# Shaping a minibinder for BB_0367

The target is BB_0367, a putative phosphotransferase enzyme IIB component from Borreliaceae; the sequence here may be one domain of it. Its site combines a largely nonpolar strand surface with neighbouring loops and the edge of a helix.

Target sequence: MADLEKINKIKVAEHIVECFGGIKNIKNIDKDLTRIKILVDSNSLVKRDDLTKNDNIIGTIKSNELTEVVINFEIIEDVYNKILYMMNEQKQ

Starting minibinder, 66 residues: SNLGNLTVEDLLRLMERDLSKLKRELERAKREGKSKAEQQRIIDEGRRIAAWFMRLIERAAEAEAQ

Backbone model:
Amino acid sequence: MADLEKINKIKVAEHIVECFGGIKNIKNIDKDLTRIKILVDSNSLVKRDDLTKNDNIIGTIKSNELTEVVINFEIIEDVYNKILYMMNEQKQ
Amino acid sequence: SNLGNLTVEDLLRLMERDLSKLKRELERAKREGKSKAEQQRIIDEGRRIAAWFMRLIERAAEAEAQ
Repeated sequence: MADLEKINKIKVAEHIVECFGGIKNIKNIDKDLTRIKILVDSNSLVKRDDLTKNDNIIGTIKSNELTEVVINFEIIEDVYNKILYMMNEQKQ
Repeated sequence: SNLGNLTVEDLLRLMERDLSKLKRELERAKREGKSKAEQQRIIDEGRRIAAWFMRLIERAAEAEAQ
């Protein structure tokens, strides 16, 4: 049970990164209570329709060049931190 | 009583207001030692409220794009 919850949050973060075209396509992330806001290099790599295929992603909002991902407030901090960790790990 | 005329921004503010209340309720339940089941009910309610608002937001966004 605890392992499944940990894996679930990691899978959510990985799913978001994949739908945004991979970690190298992500320039910056920010968050509030319920939304992760992602700035990308190339919008053409973003698979918005695939995002809600994960049950923990409630919806998306397109705002100019940003795509915002609406996530349950209970897990959003952990998901955000895992994406940030992945971004830092890709630094060479 | 009809939320169909609100803008995307209005709906986002209402969603954040309602979810902020639930987050405070969850924090209180944790402090008071409420059961995991009671805590999960609050979390599930938050998911339901967010899903409901996202349907409204999607409709409002489509109307604004017209």

The binder's first helix lies along target residues D32 to R35 and reaches I61 and F73. Its second helix covers the target's I58, G59, I61 and V70 and meets N72 and E74. Nothing here is measured experimentally: structures and binding effects alike are computational predictions.

Each candidate is compared with its parent, the best design so far. Changes always refer to binder residues.

## The strand surface and flanking loops

What does M54Q do in the second helix?

Result: The candidate underperforms by a wide margin in silico. Methionine rests against target I58, G59, I61 and V70. Glutamine keeps only G59 and adds a hydrogen bond to the target's T60 backbone, which probably cannot repay the lost nonpolar packing.

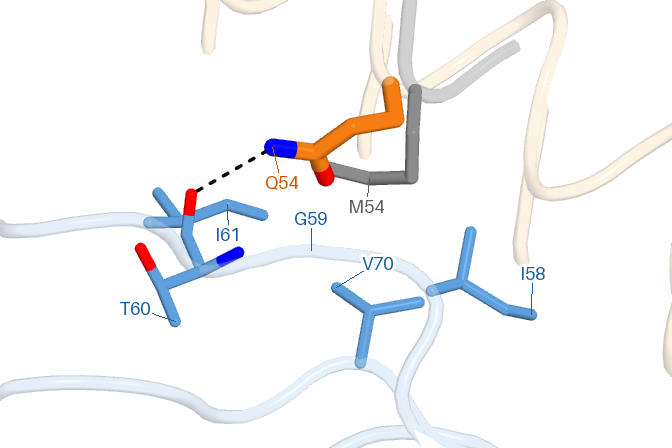
M54Q beside target I58, G59, T60, I61 and V70, with the old side chain gray, the new one orange and target residues blue. Throughout, dashed lines are the polar contacts of just the one model drawn; the description keeps to bonds found in a majority of the models.

How do L19T and K23M fare together in the first helix?

Result: They underperform severely in silico. In the parent, binder L19 meets target T34 and F73, while binder K23 lies against L33 and F73. The candidate cannot be placed reliably on the target, and the pairing obscures each change's share.

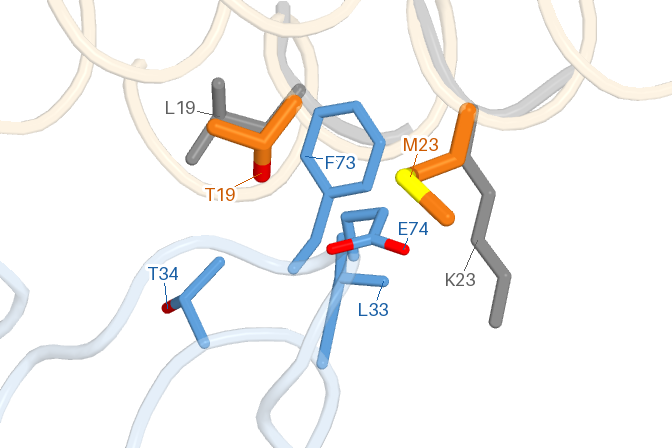
L19T and K23M overlaid on the parent's pose, near target L33, T34, F73 and E74.

What follows from R47H with I57L?

Result: Computed performance is about level, and the parent stays. Position 47 trades target N72 for I58, and position 57 loosens against target I61. Elsewhere, binder L26 reaches F73 and binder K30 forms a salt bridge with E74, so gains and losses may cancel.

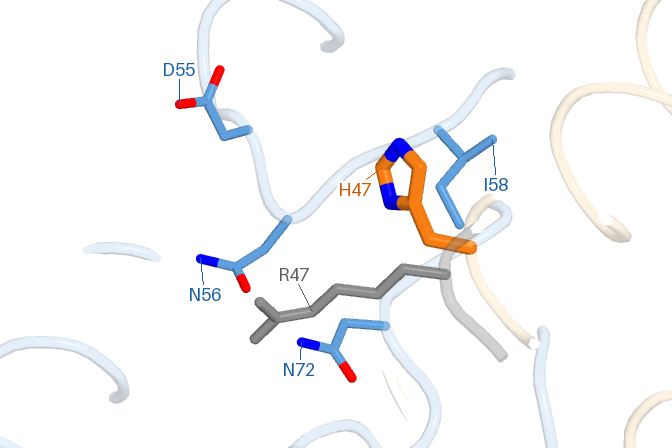
R47H with target D55, N56, I58 and N72.

What happens with L19R alone?

Result: This candidate greatly underperforms in silico. Leucine's contacts with target T34 and F73 give way to an uncertain binding arrangement. A long, charged side chain seems ill suited to a spot where leucine fits against an aromatic ring.

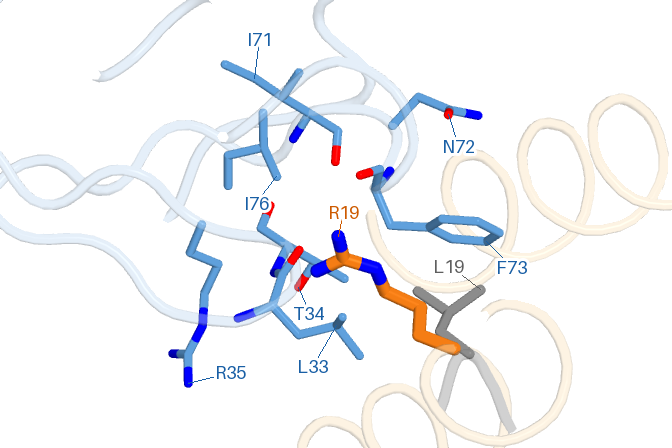
L19R overlaid on the parent's pose, among target residues including T34, R35 and F73.

## Along the first helix

How does L12R combined with S20A compare?

Result: In silico, it underperforms heavily, with no dependable placement. In the parent, binder L12 lies against target R35 and I61, whereas binder S20 only grazes L33. An arginine beside R35 could be repelled, though this pair alone cannot establish that.

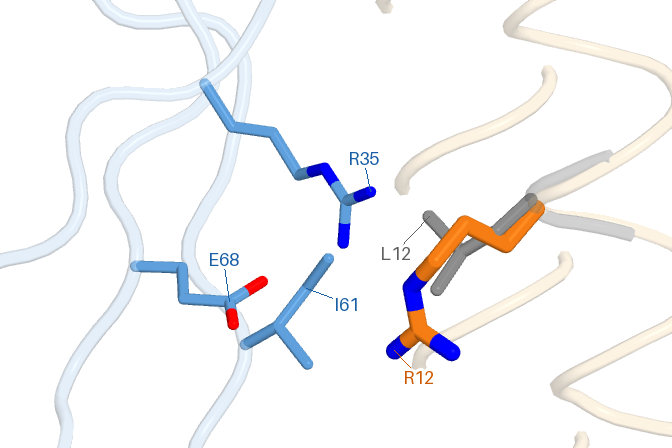
L12R overlaid on the parent's pose, near target R35, I61 and E68.

What about L19K, joined by R47Q on the other helix?

Result: The pair underperforms sharply in silico. The original leucine touches target T34 and F73, and the arginine touches N72; their replacements have no trustworthy modelled position. Given L19R, charge at position 19 is a plausible cause, although R47Q may contribute.

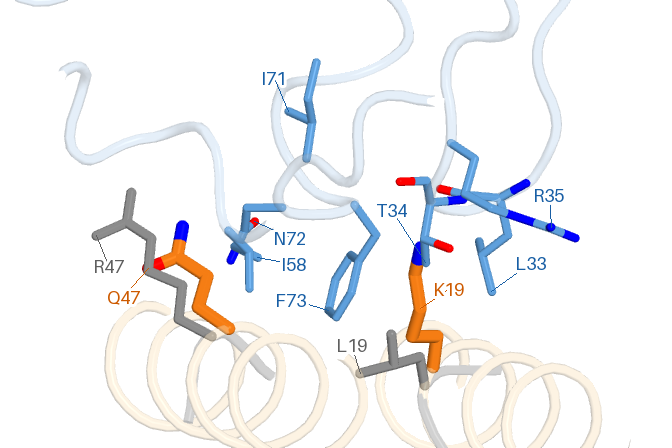
L19K and R47Q overlaid on the parent's pose, near target T34, I58, N72 and F73.

What comes of pairing L12I with E16D?

Result: The candidate outperforms in silico and becomes the parent. Isoleucine keeps target I61 but leaves R35. Aspartate, like glutamate, forms a salt bridge with target R35 while sitting near the negative D32. Binder L26 now meets F73 and E74, and binder R47 stops packing against N72. The helices may settle differently, but neither change can take the credit from this comparison.

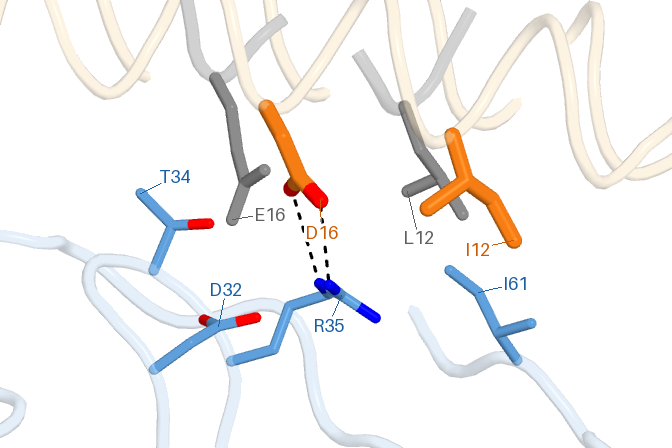
E16D and L12I with target D32, T34, R35 and I61.

## Around the target's I58 and F73

How does the design respond to R47S plus A51V?

Result: It underperforms its new parent in silico. Position 47 exchanges a hydrogen bond to target N56 for one to N72, and valine presses on I58, which alanine only brushes. Binder D16 gains a hydrogen bond to T34, while binder L26 loses E74. These mixed shifts leave the cause unclear.

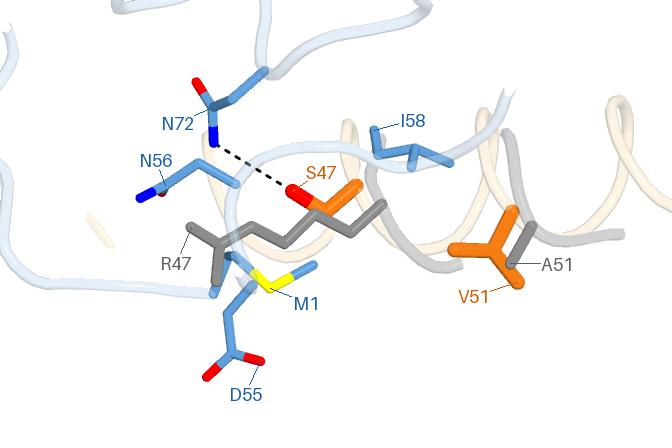
R47S and A51V near target D55, N56, I58 and N72.

Does moving a side-chain branch, as in L22I, matter?

Result: Yes, isoleucine underperforms leucine in silico. Both touch target F73. Binder L26 loses E74, although binder D16 gains T34 and binder M54 gains I58. Branching nearer the backbone may suit this helix or its packing less well.

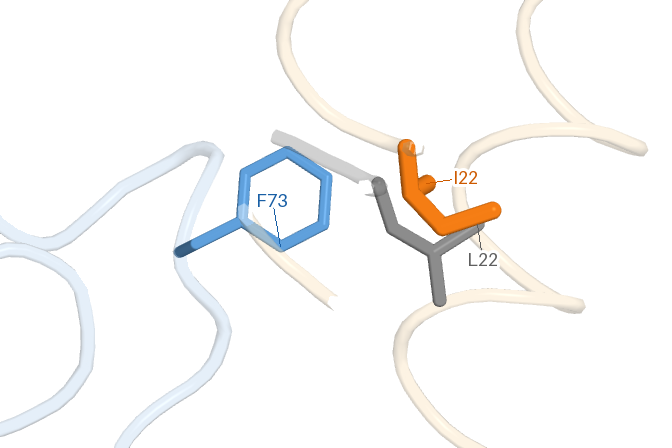
L22I beside target F73.

What is the effect of I43K with G46Y?

Result: The combination underperforms by a large margin in silico. Lysine keeps the contact with target E74 and adds a salt bridge, and tyrosine meets F73, which glycine scarcely reaches. Despite further gains at target T34 and T60, binder L19 and L22 both lose F73, and binder R47 loses N56. The bulky ring may displace the first helix from F73, though its effect is not isolated.

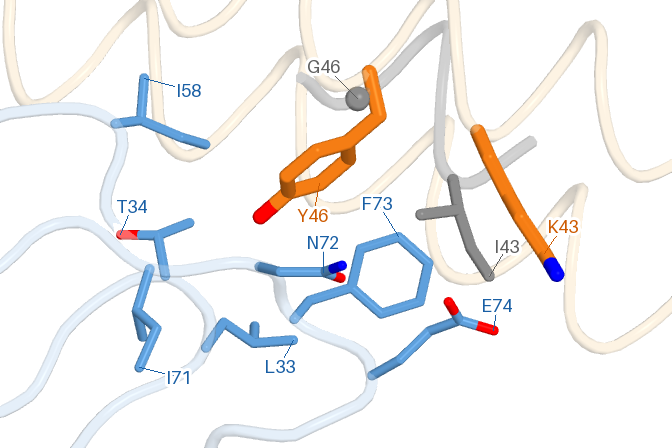
G46Y and I43K among target residues including N72, F73 and E74.

## The margins of the interface

What does S20A do by itself?

Result: It roughly matches the parent in silico and is not kept. Either side chain only skims target L33, and a new hydrogen bond from binder D16 to T34 brings no evident benefit. This points toward L12R as the trouble in the earlier pair, albeit in a different parent.

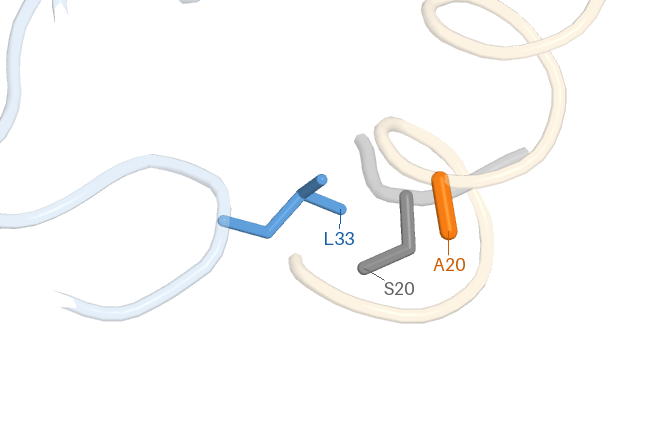
S20A beside target L33.

And E58D, in the second helix?

Result: This change outperforms in silico and is carried forward. Glutamate has no persistent target contact, and aspartate only brushes target T60. The contacts do not explain the gain.

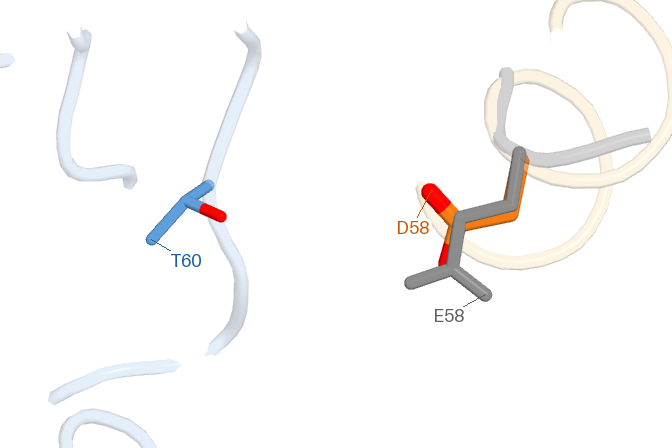
E58D beside target T60.

## Across the loops and strands

Where do D16E and L19A together lead?

Result: They underperform drastically in silico. In the parent, binder D16 pairs with target R35 and binder L19 rests on T34; the candidate's placement is unresolved. Alanine may be too small to fill leucine's space, but both changes could contribute.

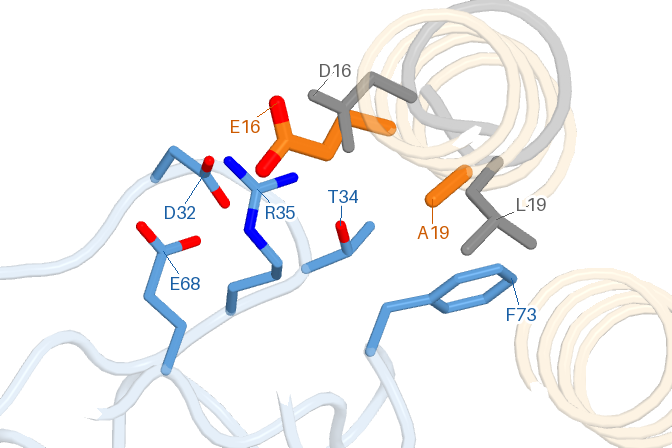
D16E and L19A overlaid on the parent's pose, near target D32, T34, R35 and F73.

How do the aromatic changes R47Y and M54Y fare?

Result: In silico, the candidate greatly underperforms. Both tyrosines settle against target I58. Position 47 gives up its hydrogen bond to N56, position 54 leaves G59, I61 and V70, and binder K23 loses its polar links to L33 and E77. A rigid ring may fit the strands less well than flexible methionine, though R47Y clouds that reading.

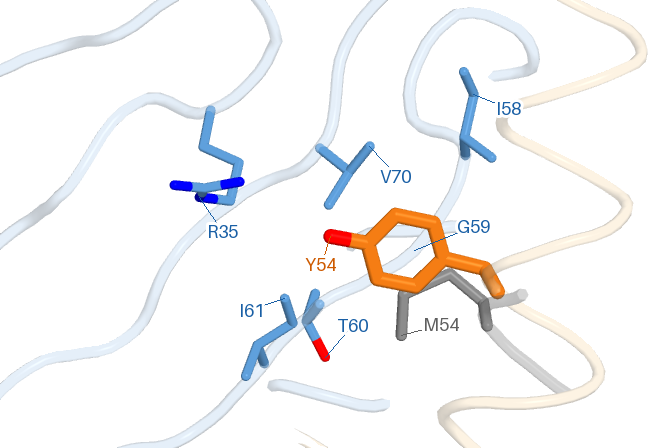
M54Y with target R35, I58, G59, T60, I61 and V70.

What does D16E do alone?

Result: Restoring glutamate underperforms in silico. The salt bridge to target R35 and the proximity to D32 persist. Farther along the helix, however, binder K23 loses its L33 backbone hydrogen bond and E77 salt bridge, and binder L26 loses F73. The shorter acid probably seats the helix better.

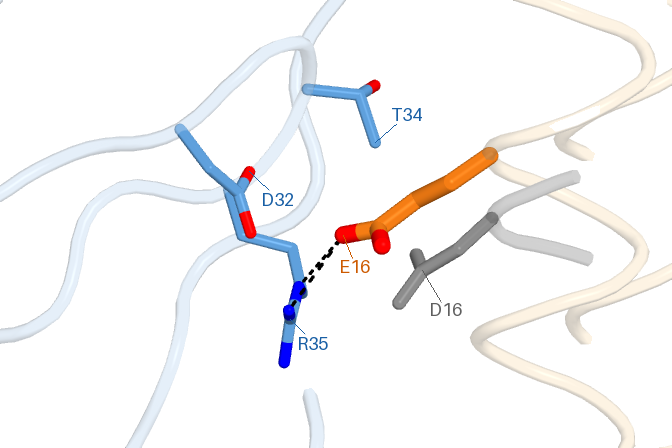
D16E with target D32, T34 and R35.

What happens with K23G?

Result: Glycine underperforms steeply in silico. Lysine lies against target L33 and F73, hydrogen-bonds to the L33 backbone and pairs with E77. Glycine retains only a faint touch on F73, while binder D16 gains a hydrogen bond to T34. Losing both lysine's hydrocarbon stem and its charged tip likely matters, and glycine may also loosen the helix.

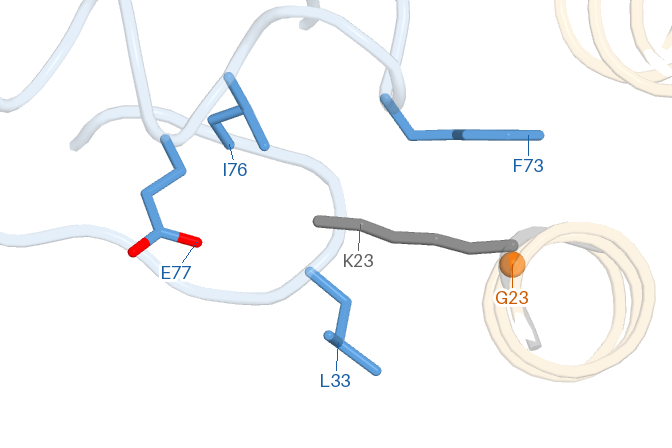
K23G with target L33, F73, I76 and E77.

## The whole interface

The best design carries L12I, E16D and E58D. It far outperforms the starting design in silico, and its interface is predicted with confidence.

Final sequence: SNLGNLTVEDLIRLMDRDLSKLKRELERAKREGKSKAEQQRIIDEGRRIAAWFMRLIDRAAEAEAQ

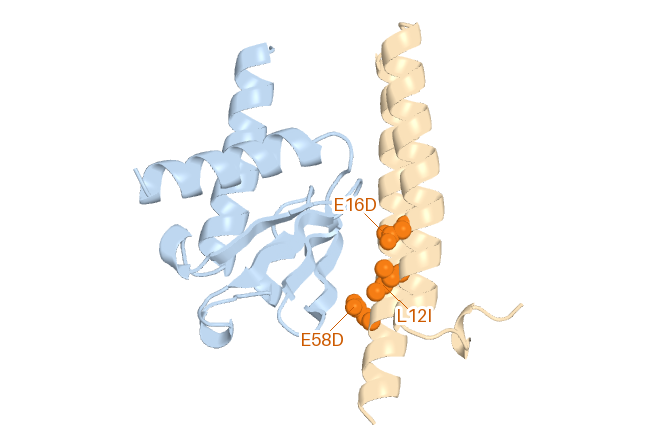
The final complex, with the target pale blue, the binder pale orange and the side chains changed by L12I, E16D and E58D as orange spheres.

On the target's strands, the predictions favor nonpolar side chains: flexible methionine at binder position 54 over G59, I61 and V70, with binder I12 on I61. Binder M15 and A50 extend this patch but are untested. Along the loops, they favor leucine at binder positions 19 and 22, against T34 and F73 respectively, with binder L26 and I43 meeting E74.

Among charged binder residues, the predictions favor lysine at 23, spanning target L33, F73 and E77, and the short aspartate at 16, facing R35. Aspartate is also preferred at 58, for unclear reasons.

They disfavor charge at binder position 19, glutamine at 54, isoleucine at 22 and glycine at 23. Paired changes also caution against small residues at 19, arginine at 12 and tyrosine at 46 or 54. In these models, an added hydrogen bond or salt bridge does not make up for disturbed packing on the target's strands or around F73.